# Editing a minibinder against YafO

The target is the mRNA interferase YafO from Halomonas.

Target sequence: MAKVFTTTQLRDALGEDSFRQLRDEFLDWLQVGEYEHITFGKDSAFRTPRLAVDEELRHVHLIPIFDEAARDQWLLRYQRRSRKTSSRILVYTRGYYDPEKYLLIDILDEPDGHDLMCQDPQLINALAELAERFRQQY

Starting binder sequence: GVSLLDIAEKVEKASEGANPIAKEAASTVVHIARKRLKKGEKTVEFSPETKEAYKLFLEWLANGGVGTISFKEAYKFWEEIVKSLLQ

Here is the predicted structure of the unmutated complex.
Amino acid sequence: MAKVFTTTQLRDALGEDSFRQLRDEFLDWLQVGEYEHITFGKDSAFRTPRLAVDEELRHVHLIPIFDEAARDQWLLRYQRRSRKTSSRILVYTRGYYDPEKYLLIDILDEPDGHDLMCQDPQLINALAELAERFRQQY
Amino acid sequence: GVSLLDIAEKVEKASEGANPIAKEAASTVVHIARKRLKKGEKTVEFSPETKEAYKLFLEWLANGGVGTISFKEAYKFWEEIVKSLLQ
């Protein structure tokens, strides 16, 4: 049975009710997959920097909230069973010793989340350090 | 059929006092309903199951998005509504 943890910074930013929702959506997405899930979409591993690769840092796209045109494109892709992409990104990892454990690390939010992911390697390295600490324990 | 304008107005109104997550869920329903209105549609056909989901979702919103049902249950109602509106 999968168990989902969060960083303190993400939990504090979301609040308890929003964290519980995100956790439940993440678990549902793991079960039903990206084509069946409305709010979670394309999932990929980071290819850089090196620590992000070593610690199996991943990102999954989330339904846009503020950009109405982006939300229209997302919903169209859902209807067409295409991969859903956005500038709202959930960064996460899974356990080294126990692959059924997950850590939700941060949301890189609209409008720049995708750009930050690609253009700010110091940010991604910092997130990868959180993944490293988690993976030393799980 | 169910009025698209009624859906947009009732869902938006019910969500005014709701927590941020409930407001996000509501905003997607309102968005889709208003987009269909802009295309000239006026009603949508909901199955009996979707009508029940819509009623329960509205009640959950009116309670601030915390009521006696779990978020997982509310999400399933929301999902049913969204799928119906996208057809």

Every structure and every effect on binding described here comes from computation, not experiment.

## K35F

Is the interaction with the target likely to be reinforced by K35F?

No, it is likely undermined severely. In the binder's helix 2, K35 forms a salt bridge with target D72. Phenylalanine cannot pair with that charge, which may explain why the variant has no reliable pose. The starting design remains the running best.

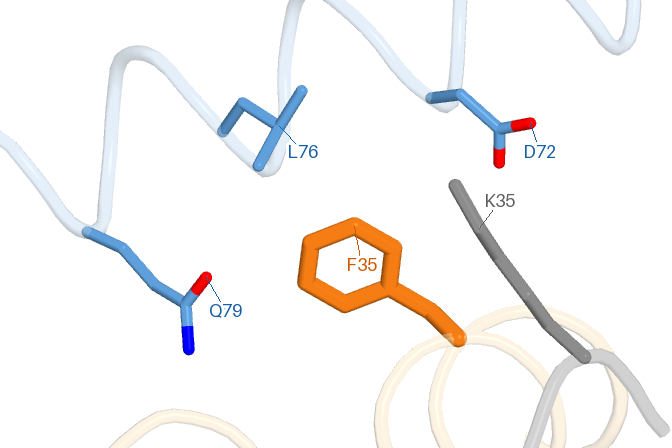
K35F near target D72, L76 and Q79, with the old side chain gray, the new one orange and target residues blue. These views use one predicted model apiece and draw its polar contacts as dashes; the discussion ignores those that don't recur across predictions.

## F71L and Y75L

Would F71L with Y75L likely compromise the binder's hold?

Yes, likely by a lot, and both are dropped. These helix 4 rings rest against target Q21 and E25, respectively. With leucines, no convincing complex emerges, perhaps because they cover less surface.

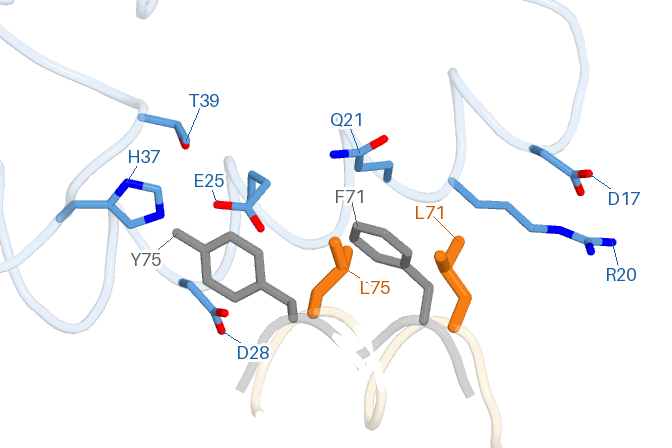
F71L and Y75L near target Q21, E25, H37 and T39.

## H31Y

How does predicted affinity change with H31Y?

It falls, so histidine stays. From helix 2, H31 hydrogen-bonds to target E68 and D72 and lies against R71. The tyrosine variant's placement is uncertain; the smaller polar ring may better suit this charged patch.

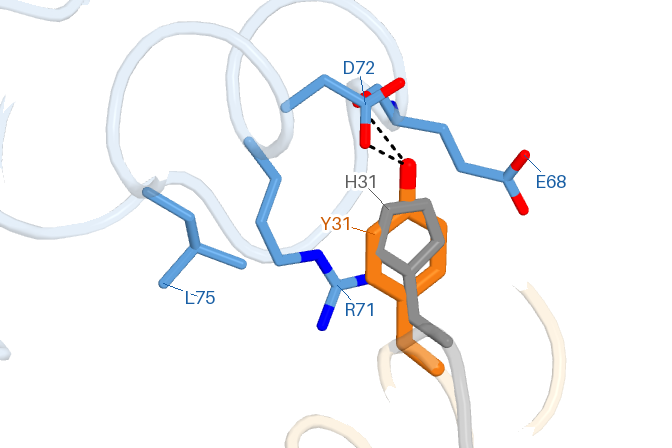
H31Y beside target E68, R71, D72 and L75.

## I21A and F71Y

If the binder carried I21A and F71Y, would it bind more strongly?

No, predicted binding stays about the same, and neither is kept. In helix 2, alanine retains I21's contact with target Q21 but loses S18, while Y71 only grazes target Q21 and D24. New contacts may compensate: binder N19 meets target D17, and binder K76 forms a salt bridge with target D28.

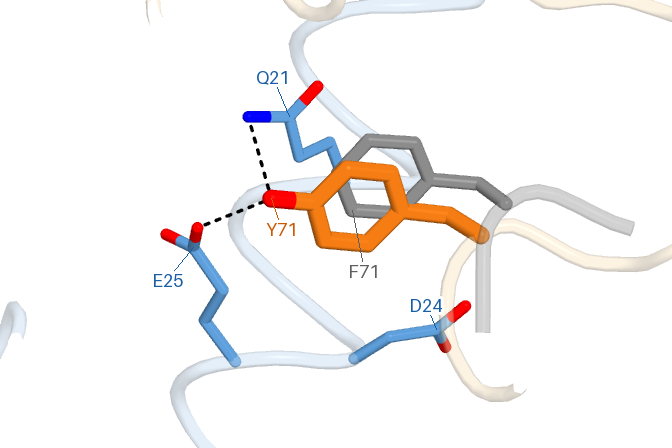
F71Y near target Q21, D24 and E25.

## A22S and F71W

Do A22S and F71W leave the target bound more firmly than the running best does?

Yes, far more firmly in the prediction, and both are carried forward. In helix 2, A22 has no lasting contact, whereas serine hydrogen-bonds to target Q21. Tryptophan extends the ring's packing from target Q21 to E25 and hydrogen-bonds to E25 and the Q21 backbone. Binder N19 and K76 again pick up target D17 and D28. This trial cannot divide the credit between the edits.

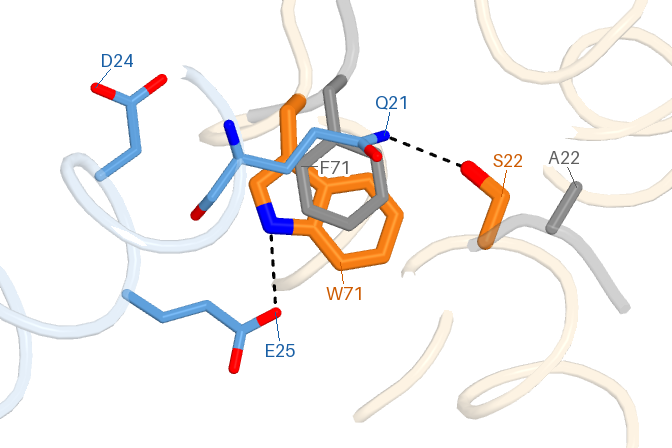
A22S and F71W beside target Q21, D24 and E25.

## N19T and E24L

Are N19T and E24L likely to reinforce the interaction?

No, they likely undermine it badly and are discarded. Binder loop residue N19 hydrogen-bonds to target S18 and Q21, while helix 2's E24 touches target I65 and forms a salt bridge with R88. The variant cannot be placed confidently. Leucine's lack of charge or threonine's shorter reach could be responsible.

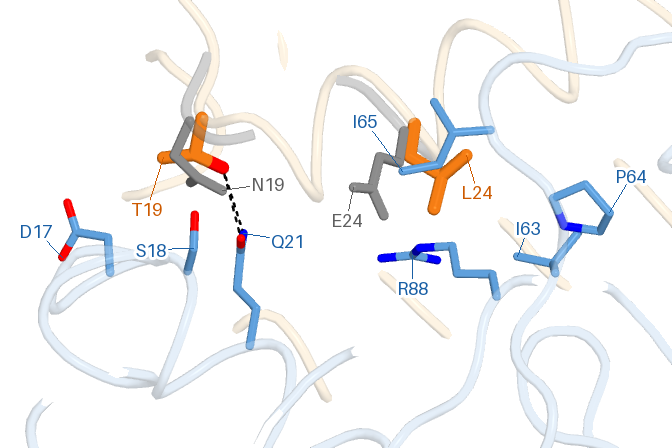
N19T and E24L near target D17, S18, Q21, I65 and R88.

## N19D and I21F

Would N19D with I21F likely compromise the hold?

Yes, it probably loosens, so neither stays. Phenylalanine adds target L14 and L22 to isoleucine's contacts, and aspartate preserves asparagine's hydrogen bonds. However, it puts a negative charge beside target D17, and binder T28 loses target L75. Repulsion may outweigh the added packing.

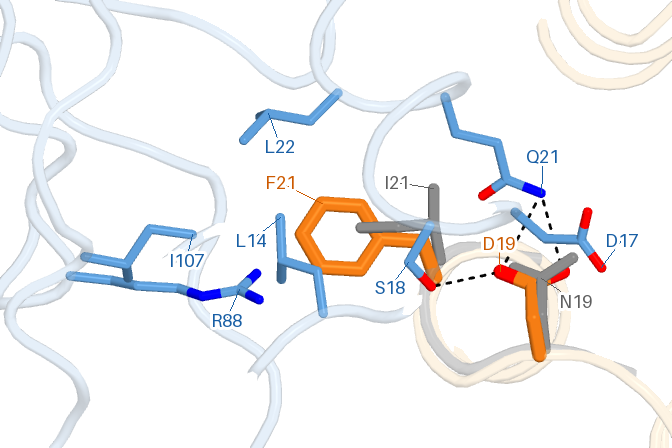
N19D and I21F near target L14, D17, S18, Q21 and L22.

## P20L and A25L

What happens to predicted affinity with P20L and A25L?

It rises, and both helix 2 edits join the running best. P20 only brushes target S18, but L20 makes a backbone hydrogen bond to it, plausibly using the amide hydrogen that proline lacks. L25 lightly touches target E25 and T39, where alanine has no steady partner.

Elsewhere, binder V66, W71 and Y75 gain contacts with target D17, D24 and T39, respectively. The K76 salt bridge and W71's bond to the target Q21 backbone disappear. Either edit could drive the gain.

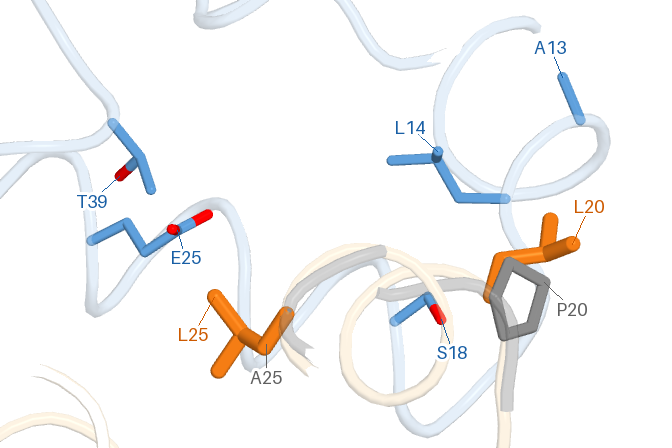
P20L and A25L near target L14, S18, E25 and T39.

## V66P and L86P

With V66P and L86P, would binding get stronger?

No, it is predicted to weaken sharply, and both are dropped. Binder loop residue V66 touches target D17. L86, at the end of helix 4, nestles against target L75, Y78 and Q79, with a backbone hydrogen bond to Q79. No dependable pose remains, possibly because proline distorts the loop or the helix end.

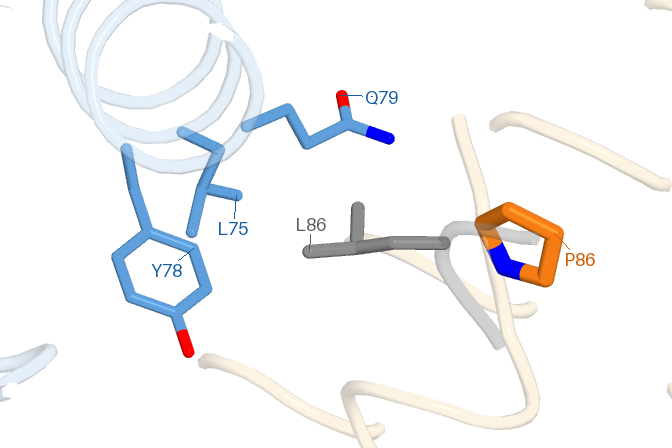
L86P near target L75, Y78 and Q79, with the variant laid onto the earlier design's pose.

## L25F and V82E

Do L25F and V82E leave the target more firmly bound?

No, far less firmly by prediction, so neither is kept. Binder L25 skims target E25 and T39, and helix 4's V82 sits against target I38. The variant's position is unresolved. Glutamate would put a charge against a hydrophobic partner, and phenylalanine might crowd the interface.

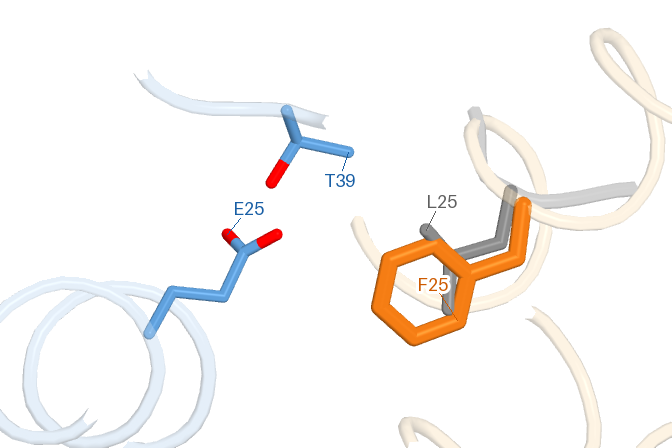
L25F near target E25 and T39, with the variant laid onto the earlier design's pose.

## L20A and H31Y

Is the interaction likely to be reinforced by L20A with H31Y?

No, it is likely much weakened, and the running best stands. Alanine keeps the backbone bond to target S18. Tyrosine keeps histidine's bond to target D72, adds one to the E68 backbone and reaches L75. Yet binder T28 loses its hydrogen bond to target R71, and binder V66 loses target D17. Tyrosine's gains may come at its neighbours' expense, though L20A could also contribute.

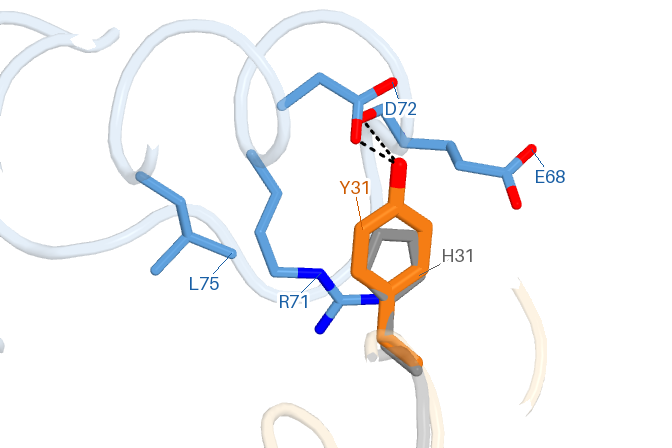
H31Y among target E68, R71, D72 and L75.

## S22A

Would S22A likely compromise the hold?

Yes, likely severely, so serine stays. Without the hydroxyl, the hydrogen bond to target Q21 dwindles to a faint touch. Binder T28 and Y75 also lose hydrogen bonds to target R71 and T39. This lone edit suggests that serine helps seat the wider interface.

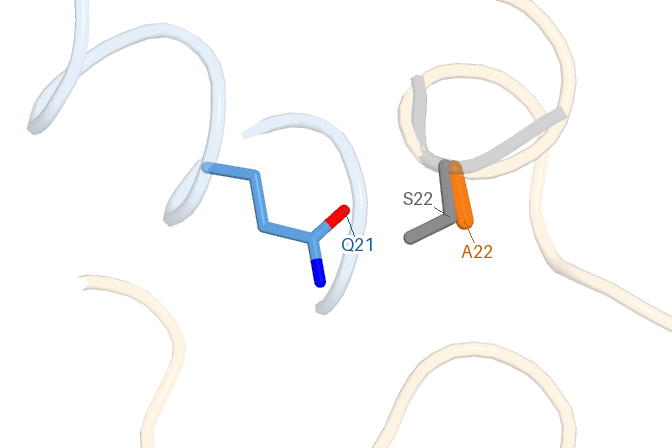
S22A beside target Q21.

## E24K and E79R

How does predicted affinity respond to E24K and E79R?

It falls steeply, and both are discarded. Binder E24 pairs with target R88, while helix 4's E79 leans on target I38. Reversing both charges leaves no trustworthy pose. Repulsion between lysine and R88 is a plausible cause, but E79R's share is unknown.

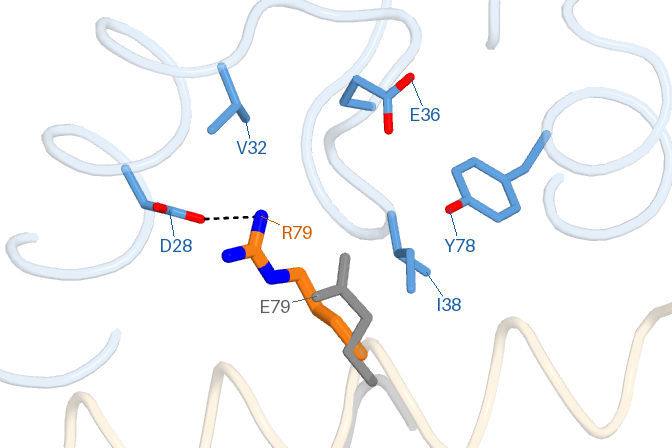
E79R near target D28, E36 and I38.

## Y75L and L86F

If the binder carried Y75L and L86F, would binding strengthen?

No, it is expected to weaken greatly, so neither stays. Binder Y75 lies against target E25 and H37 and hydrogen-bonds to H37 and T39, which leucine's side chain cannot do. Phenylalanine may also fit poorly where L86 meets target L75, Y78 and Q79. No reliable complex is available to check either idea.

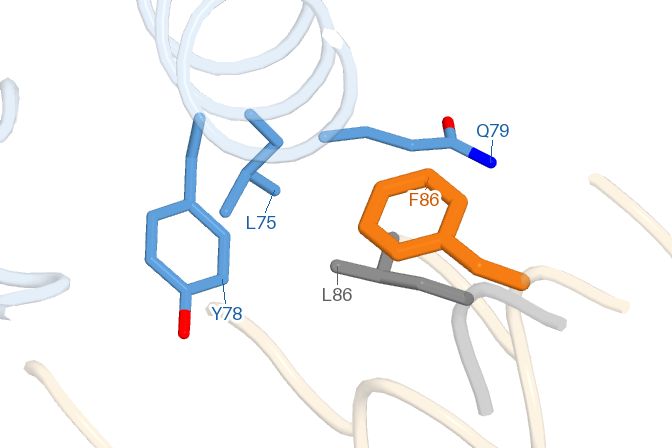
L86F beside target L75, Y78 and Q79.

## N19H and V66A

Do N19H and V66A leave the target held more firmly?

No, less firmly in the model, and both are dropped. Histidine trades asparagine's hydrogen bond to target S18 for one to D17, while alanine gives up valine's contact with D17. Binder S22 gains a backbone bond to target Q21, apparently too little to compensate.

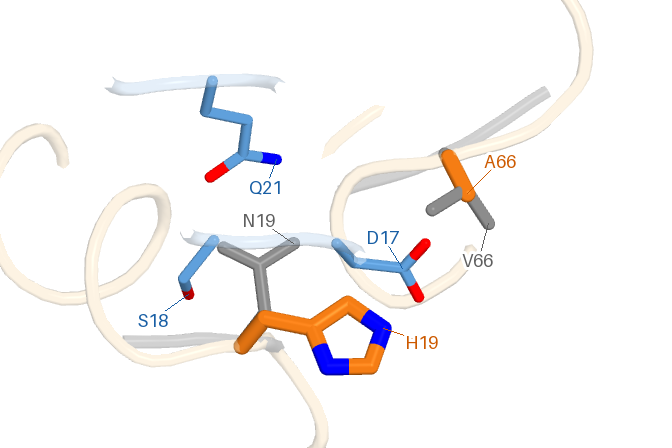
N19H and V66A near target D17, S18 and Q21.

## W71F

Is W71F likely to reinforce the interaction?

Yes, it is likely reinforced, and this becomes the running best. Both rings lie against target Q21, D24 and E25, so the contacts do not explain the gain. The result hints that the earlier joint improvement owed more to A22S than to tryptophan, although other residues have changed since.

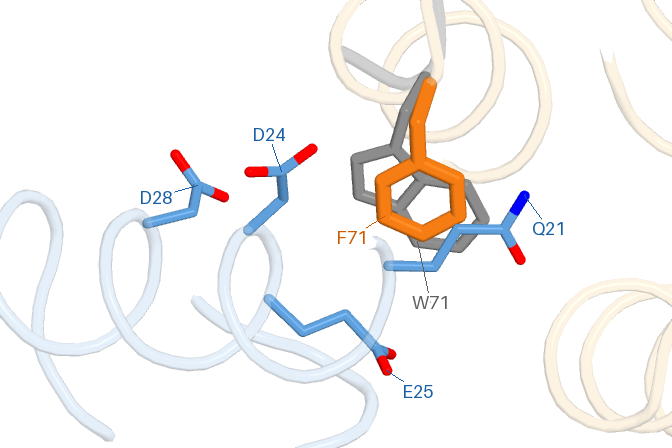
W71F beside target Q21, D24, E25 and D28.

## E24Y and F71L

Would E24Y with F71L likely compromise the hold?

Yes, likely by a wide margin, so neither is kept. The binder shifts. Tyrosine meets target I63, I65 and R71 but forfeits the salt bridge to R88, and leucine leaves target Q21, D24 and E25 for D17. Binder N19 loses target D17 and S18, while binder L20 moves from target L14 to I65 and F66. The original charge pair and ring may help fix the orientation.

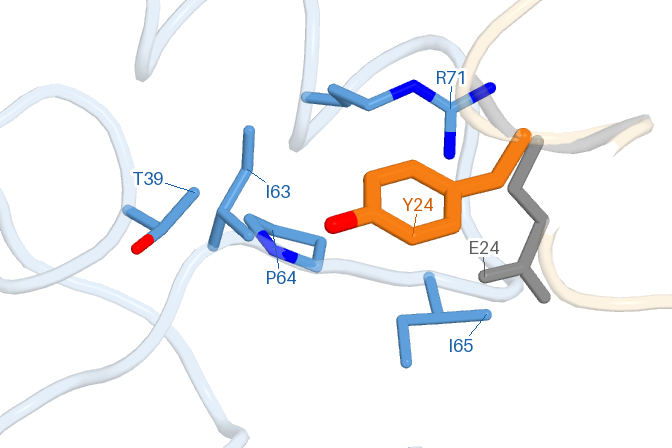
E24Y near target I63, I65 and R71, with the old binder laid onto the new pose.

## S27R

What does S27R do to predicted affinity?

It falls, so serine stays. In helix 2, S27 hydrogen-bonds to target R71, whereas arginine lies against target I65 and F66 instead. Binder T28 also loses its bond to target R71, though binder H31 gains one. A small hydroxyl probably suits that arginine better than another long, positive side chain.

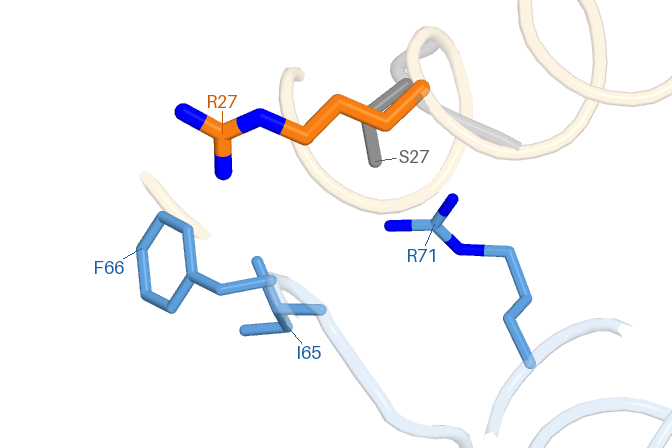
S27R near target I65, F66 and R71.

## The overall best

The best design comes from the W71F trial and is predicted to bind far better than the start. It carries P20L, A22S and A25L, with position 71 back to phenylalanine.

Final sequence: GVSLLDIAEKVEKASEGANLISKELASTVVHIARKRLKKGEKTVEFSPETKEAYKLFLEWLANGGVGTISFKEAYKFWEEIVKSLLQ

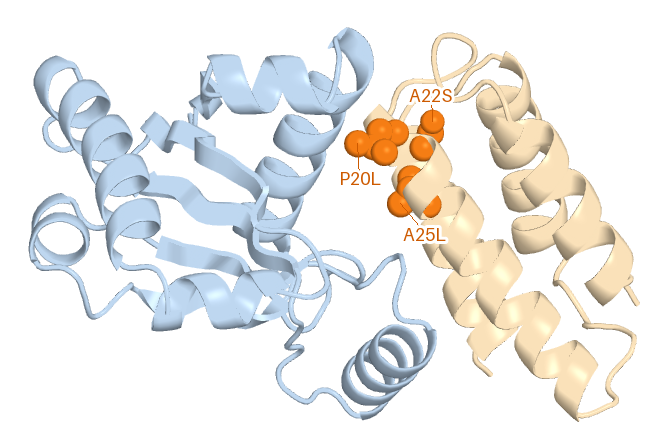
The final complex, with the target pale blue, the binder pale orange and side chains that differ from the start as orange spheres.

## What this target wants from a binder

Along binder helix 2, the predictions favor matched polar partners: acidic E24 for target R88, small hydroxyls at 27 and 28 for target R71, and H31 and positive K35 for target D72. Near target S18 and Q21, they favor neutral N19, a hydrophobic residue at 21, and serine at 22, although serine's bond to Q21 does not persist in the final model. Leucines at 20 and 25 help as a pair.

Along helix 4, they favor phenylalanine over tryptophan at 71 and a hydrogen-bonding tyrosine at 75 for target H37 and T39. Hydrophobic W78 and V82 cover target I38, and L86 meets target L75 and Y78.

Single edits argue against F35, Y31, R27 and A22 in the binder. Paired edits warn, less certainly, against removing the charge at 24, placing acids at 19 or 82, swapping the rings at 71 and 75 for leucine, and putting proline at 66 or 86. Extra contacts from a bulkier side chain often fail to raise predicted affinity when established ones are lost.